Client: The target is a phage tail protein from Pseudomonadota, possibly just one domain of it: MGERLRIRLMFEWGGGALWCGNEATLARLSVGPVEDKLPLSTTTRARLSEMTGWHDTALNWDYPPDPGPWEASEYKRFDDAANSLLAVIQKELGAEFEVIYEKL

The starting nanobody is: ELQLVESGGGLVQAGGSLTVSCAASGFGSPYGSAGWSRQAPGKERELVAYIYVNQLDDYEDTVKGRFTISRDNAKNTLYLQMNSLKPEDTAMYYCARISRDFQQEMYWGQGTQVTVSG

Computed backbone of the complex, before any changes:
């Protein structure tokens, strides 16, 4: 039996939320975001897209090194939502995958 | 583990062009938000170009219009095309991963030297 596949829930700027987390997964799914390569429901894919858009509102796009507009409470709301989504993703992917959230 | 190997540096005359590249191997995320930093002797390292997952790019003012960052996901490779080079561009150039809070970057390679004479 091969090594368990690992997926990272990790939000990047400009999109991307799910990424390979070990060499076994990389060999199977390759580099880059993997949302479209996983057997996720339409609802879960839509929520991932929504959260990547929400995450992008945290950056000062006029000058990214400057502080963005989120207050601490918005980081907490986002983190709570991400943890809820993590549970849904783990359930949908099943035991073949281990999904790990990389907090902001 | 993610490994980043920069290459393509060299000696070039002022006004000339050069492309540096960064090959990534491993399961990391160099094709998340990524960029190029440079460090001249006696100066602090500075982020000069960055590219986001949605392929938007941005540049430090001093290189804007002259430098172009790009990425080939199939080859897992990041590029920096440098045109109209000036002696002030002389530096060691590094791949950089841009942190999620944009306040940190990570360097994984040894860099590639670009030297602009004249």
């Amino acid at each position: 039996m091969g090594e368990r596949l690992r997926i990272r829930l990790m939000f990047e700027w400009g999109g991307g939320a799910l990424w390979c987390g070990n060499e076994a997964t990389l060999a199977r799914l390759s580099v880059g975001p993997v949302e479209d390569k996983l057997p996720l429901s339409t609802t879960t894919r839509a929520r991932l897209s929504e959260m990547t858009g929400w995450h992008d509102t945290a950056l000062n796009w006029d000058y990214p090194p400057d502080p963005g507009p989120w207050e601490a409470s918005e980081y907490k709301r986002f983190d709570d939502a991400a943890n809820s989504l993590l549970a849904v993703i783990q359930k949908e992917l099943g035991a073949e995958f281990e999904v790990i959230y990389e907090k902001l | 583990e993610l490994q980043l190997v920069e290459s393509g540096g060299g000696l070039v005359q002022a006004g000339g062009s050069l492309t540096v590249s960064c090959a990534a191997s491993g399961f990391g995320s160099p094709y998340g938000s990524a960029g190029w930093s440079r460090q001249a002797p006696g100066k602090e390292r500075e982020l000069v170009a960055y590219i986001y997952v949605n392929q938007l790019d941005d540049y430090e003012d001093t290189v804007k219009g002259r430098f172009t960052i790009s990425r080939d996901n199939a080859k897992n490779t990041l590029y920096l095309q440098m045109n109209s080079l000036k002696p002030e561009d002389t530096a060691m150039y590094y791949c950089a991963r841009i942190s999620r809070d944009f306040q940190q970057e990570m360097y994984w390679g040894q860099g590639t030297q670009v030297t602009v004479s004249g």

Consultant: Every structure and outcome here is a computed prediction, with no binding measurements behind it.

Client: Numbering sequentially along each chain, the first trial makes Y50L and V53Q in the binder's CDR2 and I98R in CDR3. What happens?

Consultant: Predicted binding is weaker, so the starting design remains the template on which swaps are made. There, binder Tyr50 rests on target Pro64, Val53 fits against target Glu12, Gly14, Gly15 and Trp19, and Ile98 grazes Glu12. The variant has no reliable pose, and no single swap can be blamed.

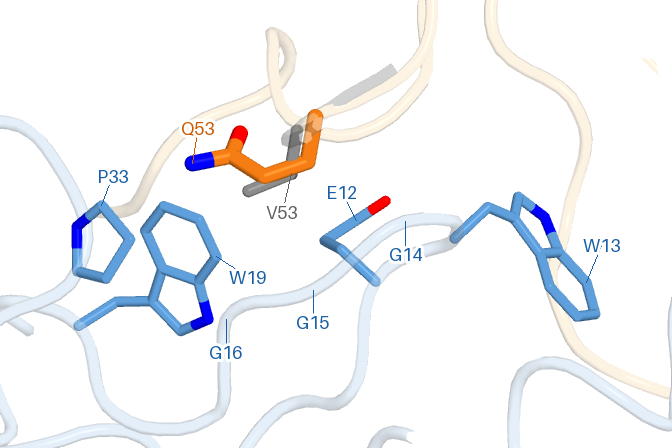
V53Q, with the old side chain gray, the new one orange and target residues including Glu12, Trp13 and Trp19 blue. These views use one predicted model apiece and draw its polar contacts as dashes; the text counts only contacts that most of the models share.

Client: What about S33E in CDR1?

Consultant: It is expected to hurt. Binder Ser33 hydrogen-bonds with target Glu12 and the backbone of Trp13. The variant cannot be placed with confidence, but a longer, negative side chain plausibly fits poorly beside Glu12.

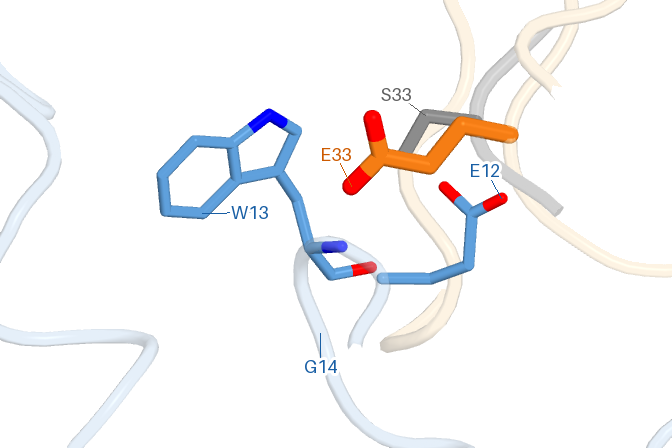
S33E laid onto the earlier design's pose, beside target Glu12, Trp13 and Gly14.

Client: And Y52I in CDR2 with R100I in CDR3?

Consultant: The calculation disfavors the pair. Binder Tyr52 lies against target Trp13 and Trp61, while Arg100 reaches along target Met10, Phe11 and Leu104 and forms a salt bridge with Glu102. Isoleucine offers neither a ring nor a charge, but no dependable pose emerges to show what is lost.

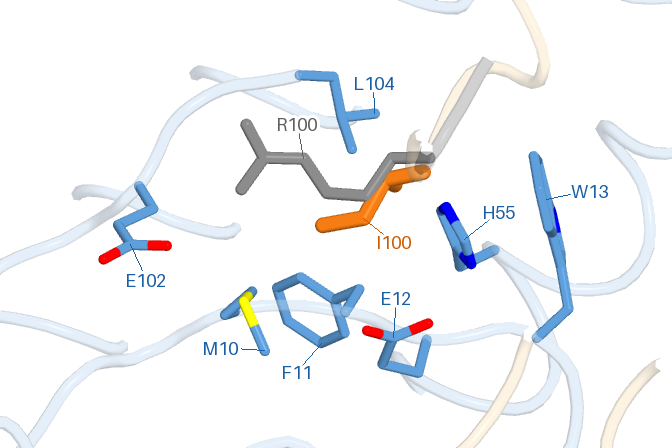
R100I among target residues including Met10, Phe11, Glu102 and Leu104.

Client: How does F27Q in CDR1 fare?

Consultant: Predicted binding is reduced. Binder Phe27 leans on target Gly21 and Asn22. Flexible, polar glutamine may be a poor substitute for that flat ring, though the variant's placement is uncertain.

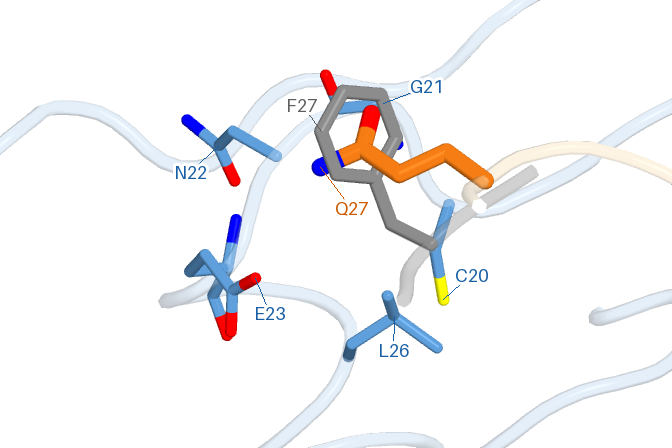
F27Q near target Gly21, Asn22, Glu23 and Leu26.

Client: What does R100N do on its own?

Consultant: Predicted binding is much stronger, and this becomes the template. The salt bridge to target Glu102 goes, but binder Asn100 hydrogen-bonds to the backbone of target Phe11, touches Trp13 and Leu104, and bonds to His55 through its own backbone.

The binder also shifts. Its framework Leu47 gains packing and a backbone hydrogen bond with target Tyr63, and its Arg97 no longer sits near the like charge of target Arg8. A shorter residue at 100 may let the whole interface settle better.

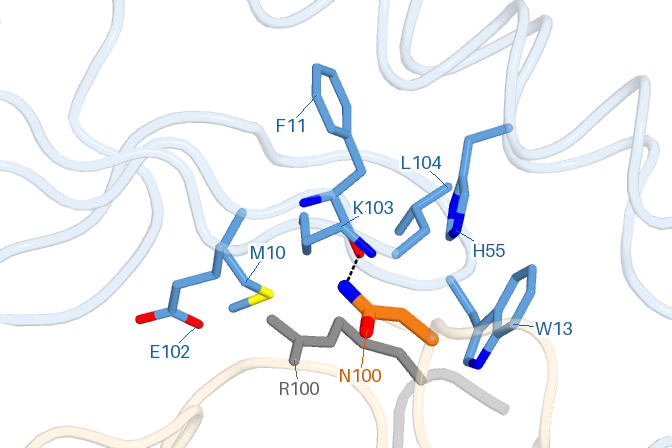
R100N with target Phe11, Trp13, His55, Glu102 and Leu104.

Client: Suppose F27S is combined with N100L?

Consultant: That design is predicted to bind far worse and is not kept. In the template, binder Phe27 covers target Gly21, Asn22, Glu23 and Leu26. Serine is much smaller, and leucine cannot make Asn100's side-chain hydrogen bond. There is no trustworthy pose, and this trial cannot separate the two effects.

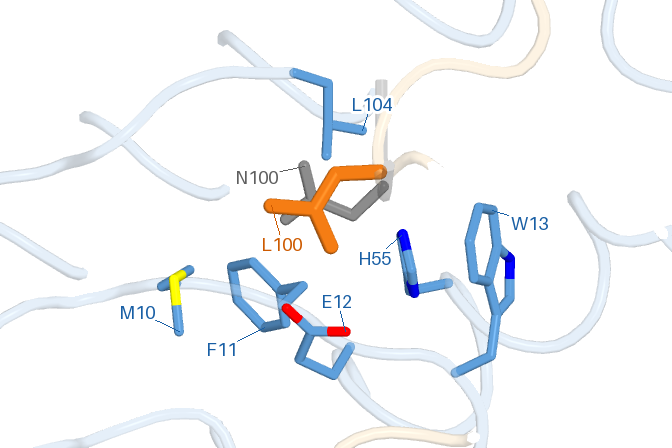
N100L beside target Met10, Phe11, Trp13 and His55.

Client: What about Q104L in CDR3?

Consultant: It is strongly disfavored. Binder Gln104 hydrogen-bonds to target Tyr75 and the backbone of Ala58, whereas leucine has no polar side chain and finds no lasting partner. Losing those bonds may contribute, but need not account for the whole drop.

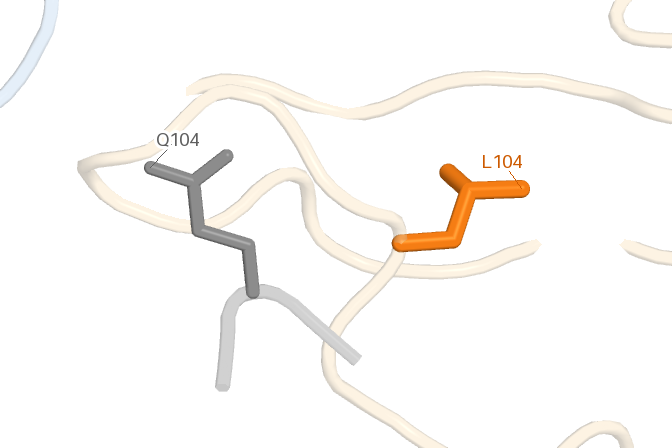
Q104L with the old binder laid onto the new pose and no target residue near enough to draw.

Client: And D101V, in the same loop?

Consultant: Predicted binding is essentially unchanged, and the template keeps Asp101. Either side chain lies against target Leu104. Binder Tyr31 picks up target Trp19, while binder Asn100 loses its bond to His55. Binder Gln104 trades its bonds to target Ala58 and Tyr75 for one to Pro64, so those particular bonds appear replaceable.

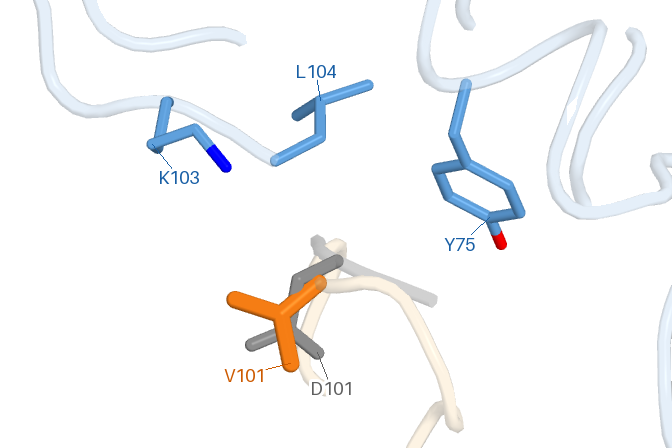
D101V next to target Tyr75, Lys103 and Leu104.

Client: Back in CDR1, what does S33V do?

Consultant: Predicted binding is much weaker. Valine touches target Trp13 and Pro64, but serine's hydrogen bonds to target Glu12 disappear. Binder Tyr52 also loses target Trp13, and binder Val53 loses Glu12. Together with S33E, this suggests a site suited to a small hydroxyl side chain.

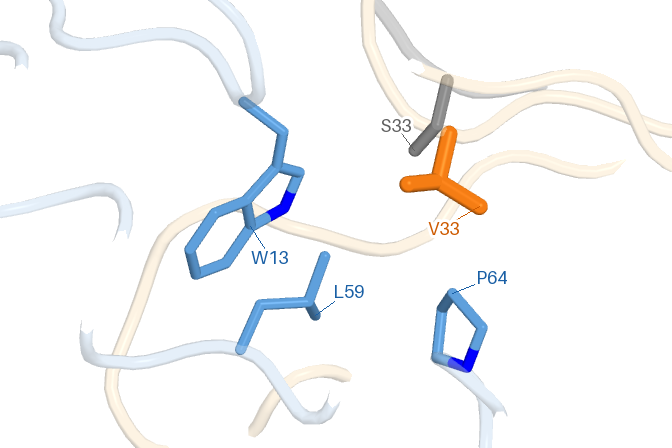
S33V with the old binder laid onto the new pose, near target Trp13, Leu59 and Pro64.

Client: How about D101A and F102G together in CDR3?

Consultant: Predicted binding is improved, and both enter the template. Binder Phe102 gives up its packing on target Ala72 and Tyr75, and Gly102 instead makes a backbone-to-backbone hydrogen bond with target Gly68. Binder Ala101 keeps target Leu104 and adds packing and a backbone bond with Tyr75.

Nearby, binder Gln103 takes over from Gln104 in bonding to Tyr75, and binder Ile98 and Glu105 meet target Pro65. Glycine's flexibility may let the loop lie closer, but neither swap is tested alone.

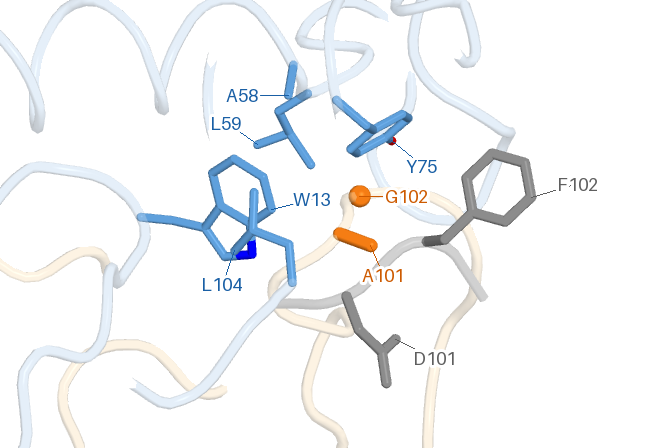
F102G and D101A with the old binder laid onto the new pose, near target Ala58, Tyr75 and Leu104.

Client: What happens with G28D in CDR1?

Consultant: It is expected to hurt considerably. Binder Gly28 only brushes target Arg8, and aspartate forms a salt bridge with it. Yet over in CDR3, Ala101 stops packing against target Tyr75 and Gly102 loses its bond to target Gly68. The new charge pair may come at the expense of the fit elsewhere.

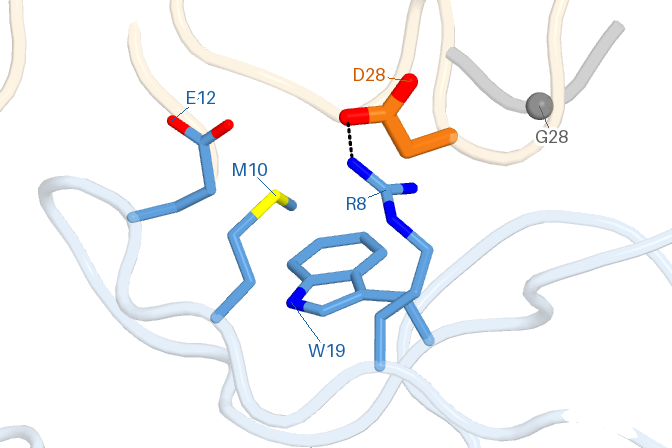
G28D with target Arg8, Met10, Glu12 and Trp19.

Client: And F27Q, V53N and I98F, one in each CDR?

Consultant: Predicted binding is sharply reduced. Binder Gln27 holds none of phenylalanine's contacts. Asn53 gains a hydrogen bond to the backbone of target Gly15 but loses valine's packing. Binder Ile98 has a backbone bond to target Trp13 and nestles against Trp13, Pro64 and Pro65, whereas Phe98 retains only Pro64. Any of these losses could matter.

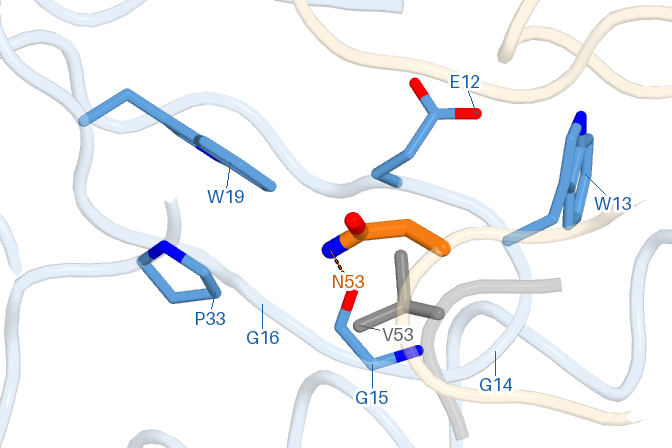
V53N beside target Glu12, Trp13, Gly15 and Trp19.

Client: What about F27L, S33Y and I98L?

Consultant: The calculation strongly disfavors them. Binder Leu27 reaches only target Asn22, Tyr33 leaves target Glu12 for Pro64, and Leu98 lacks the backbone bond to target Trp13. The binder moves, and its Val53 loses its own backbone bond to Trp13. Tyrosine's bulk could drive that movement, though it is not isolated here.

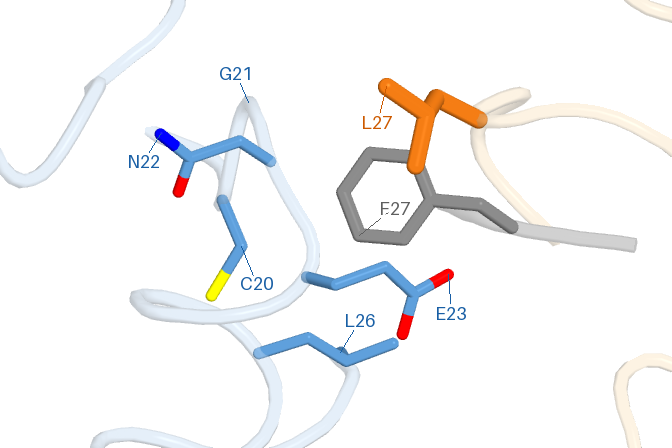
F27L near target Gly21, Asn22, Glu23 and Leu26.

Client: How does D58I in CDR2 do?

Consultant: It is predicted to bind worse. Binder Asp58 hardly reaches target Trp61, while isoleucine settles on target Pro64. However, the backbone bonds from binder Leu47 to target Tyr63 and from binder Gly102 to target Gly68 are lost, which may outweigh the added nonpolar contact.

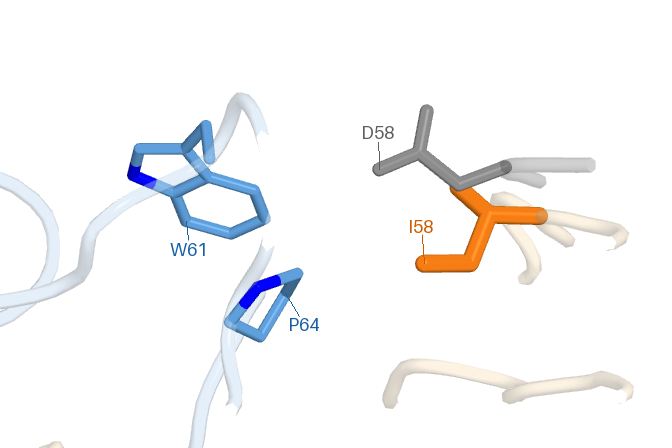
D58I with target Trp61 and Pro64.

Client: And G28H and S33H in CDR1, with Q104G in CDR3?

Consultant: Predicted binding is far weaker, so the template stands. Binder positions 28 and 104 make only glancing contact before and after. His33 spreads across target Trp13, Leu59, Trp61 and Pro64, but gives up serine's bonds to target Glu12, and binder Val53 loses its backbone pairing with Trp13. That fits the other results at 33, without proving histidine responsible.

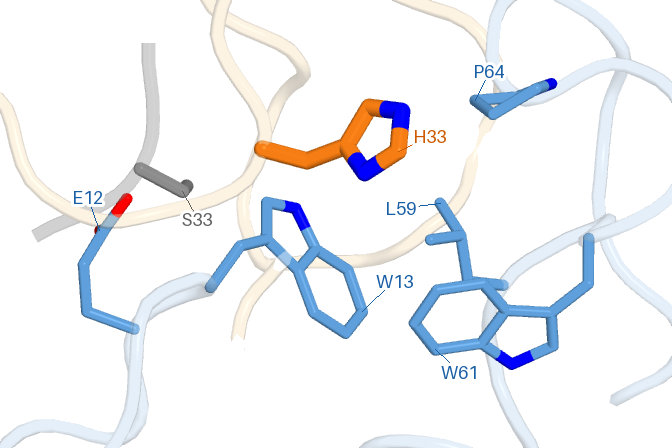
S33H among target Glu12, Trp13, Leu59, Trp61 and Pro64.

Client: What about V53S in CDR2, with N100L and A101D in CDR3?

Consultant: Predicted binding is stronger, and all three are kept. Binder Ser53 has less packing than valine, but preserves the backbone bond to target Trp13 and adds a hydrogen bond to the backbone of Gly15. Leu100 exchanges asparagine's bond to target Phe11 for packing on Met10, Glu12 and Trp13, still holding His55 through its backbone. Asp101 makes the same contacts as alanine.

No swap earns the credit alone. Still, N100L also appears in the disfavored pair with F27S, so a poor combination does not rule out each of its members.

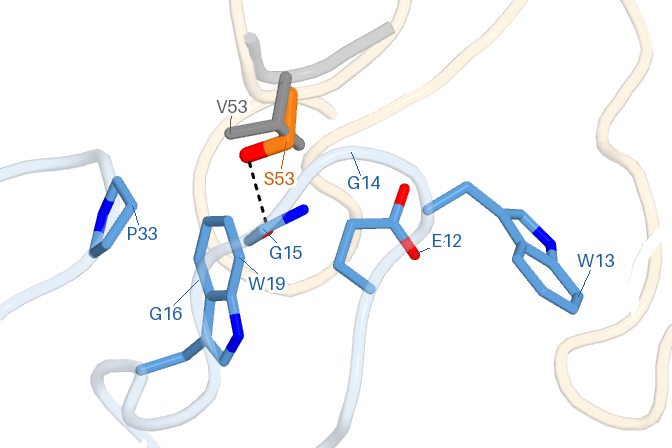
V53S beside target Glu12, Trp13, Gly15 and Trp19.

Client: Which design comes out best overall?

Consultant: The one carrying V53S, R100L and F102G, with position 101 back at its original aspartate. It is predicted to bind far better than the start, with a confidently modelled interface: ELQLVESGGGLVQAGGSLTVSCAASGFGSPYGSAGWSRQAPGKERELVAYIYSNQLDDYEDTVKGRFTISRDNAKNTLYLQMNSLKPEDTAMYYCARISLDGQQEMYWGQGTQVTVSG

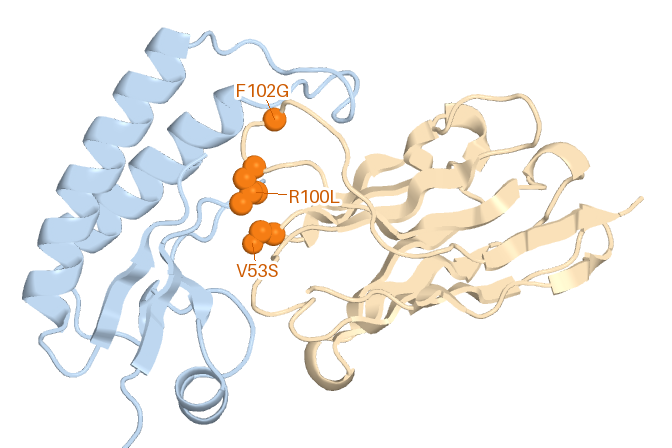
The whole final complex, with the target pale blue, the binder pale orange and side chains that differ from the start as orange spheres.

Client: So what does this target want from a binder?

Consultant: The predictions favor a close fit around the target loop from Met10 to Gly15. On the binder, that means a small hydroxyl at 33 and positive Arg97 for target Glu12, aromatic Tyr52 against target Trp13 and Trp61, and backbone hydrogen bonds from 53, 54, 98 and 99. Compact serine or valine suits 53. At 100, asparagine or, in the final combination, leucine is favored over arginine.

They also favor contact along the target's stretch from Tyr63 to Gly68, through the binder's nonpolar Leu47 and Ile98 and the backbone of Gly102, while binder residues 101 and 103 hold target Tyr75. Position 101 tolerates aspartate, alanine or valine.

The calculation argues against enlarging binder Ser33, and against G28D, D58I and Q104L. Every design replacing binder Phe27 is disfavored too, although that ring is not among the final design's main contacts. Above all, it disfavors gaining a local salt bridge or nonpolar contact while giving up backbone hydrogen bonds elsewhere.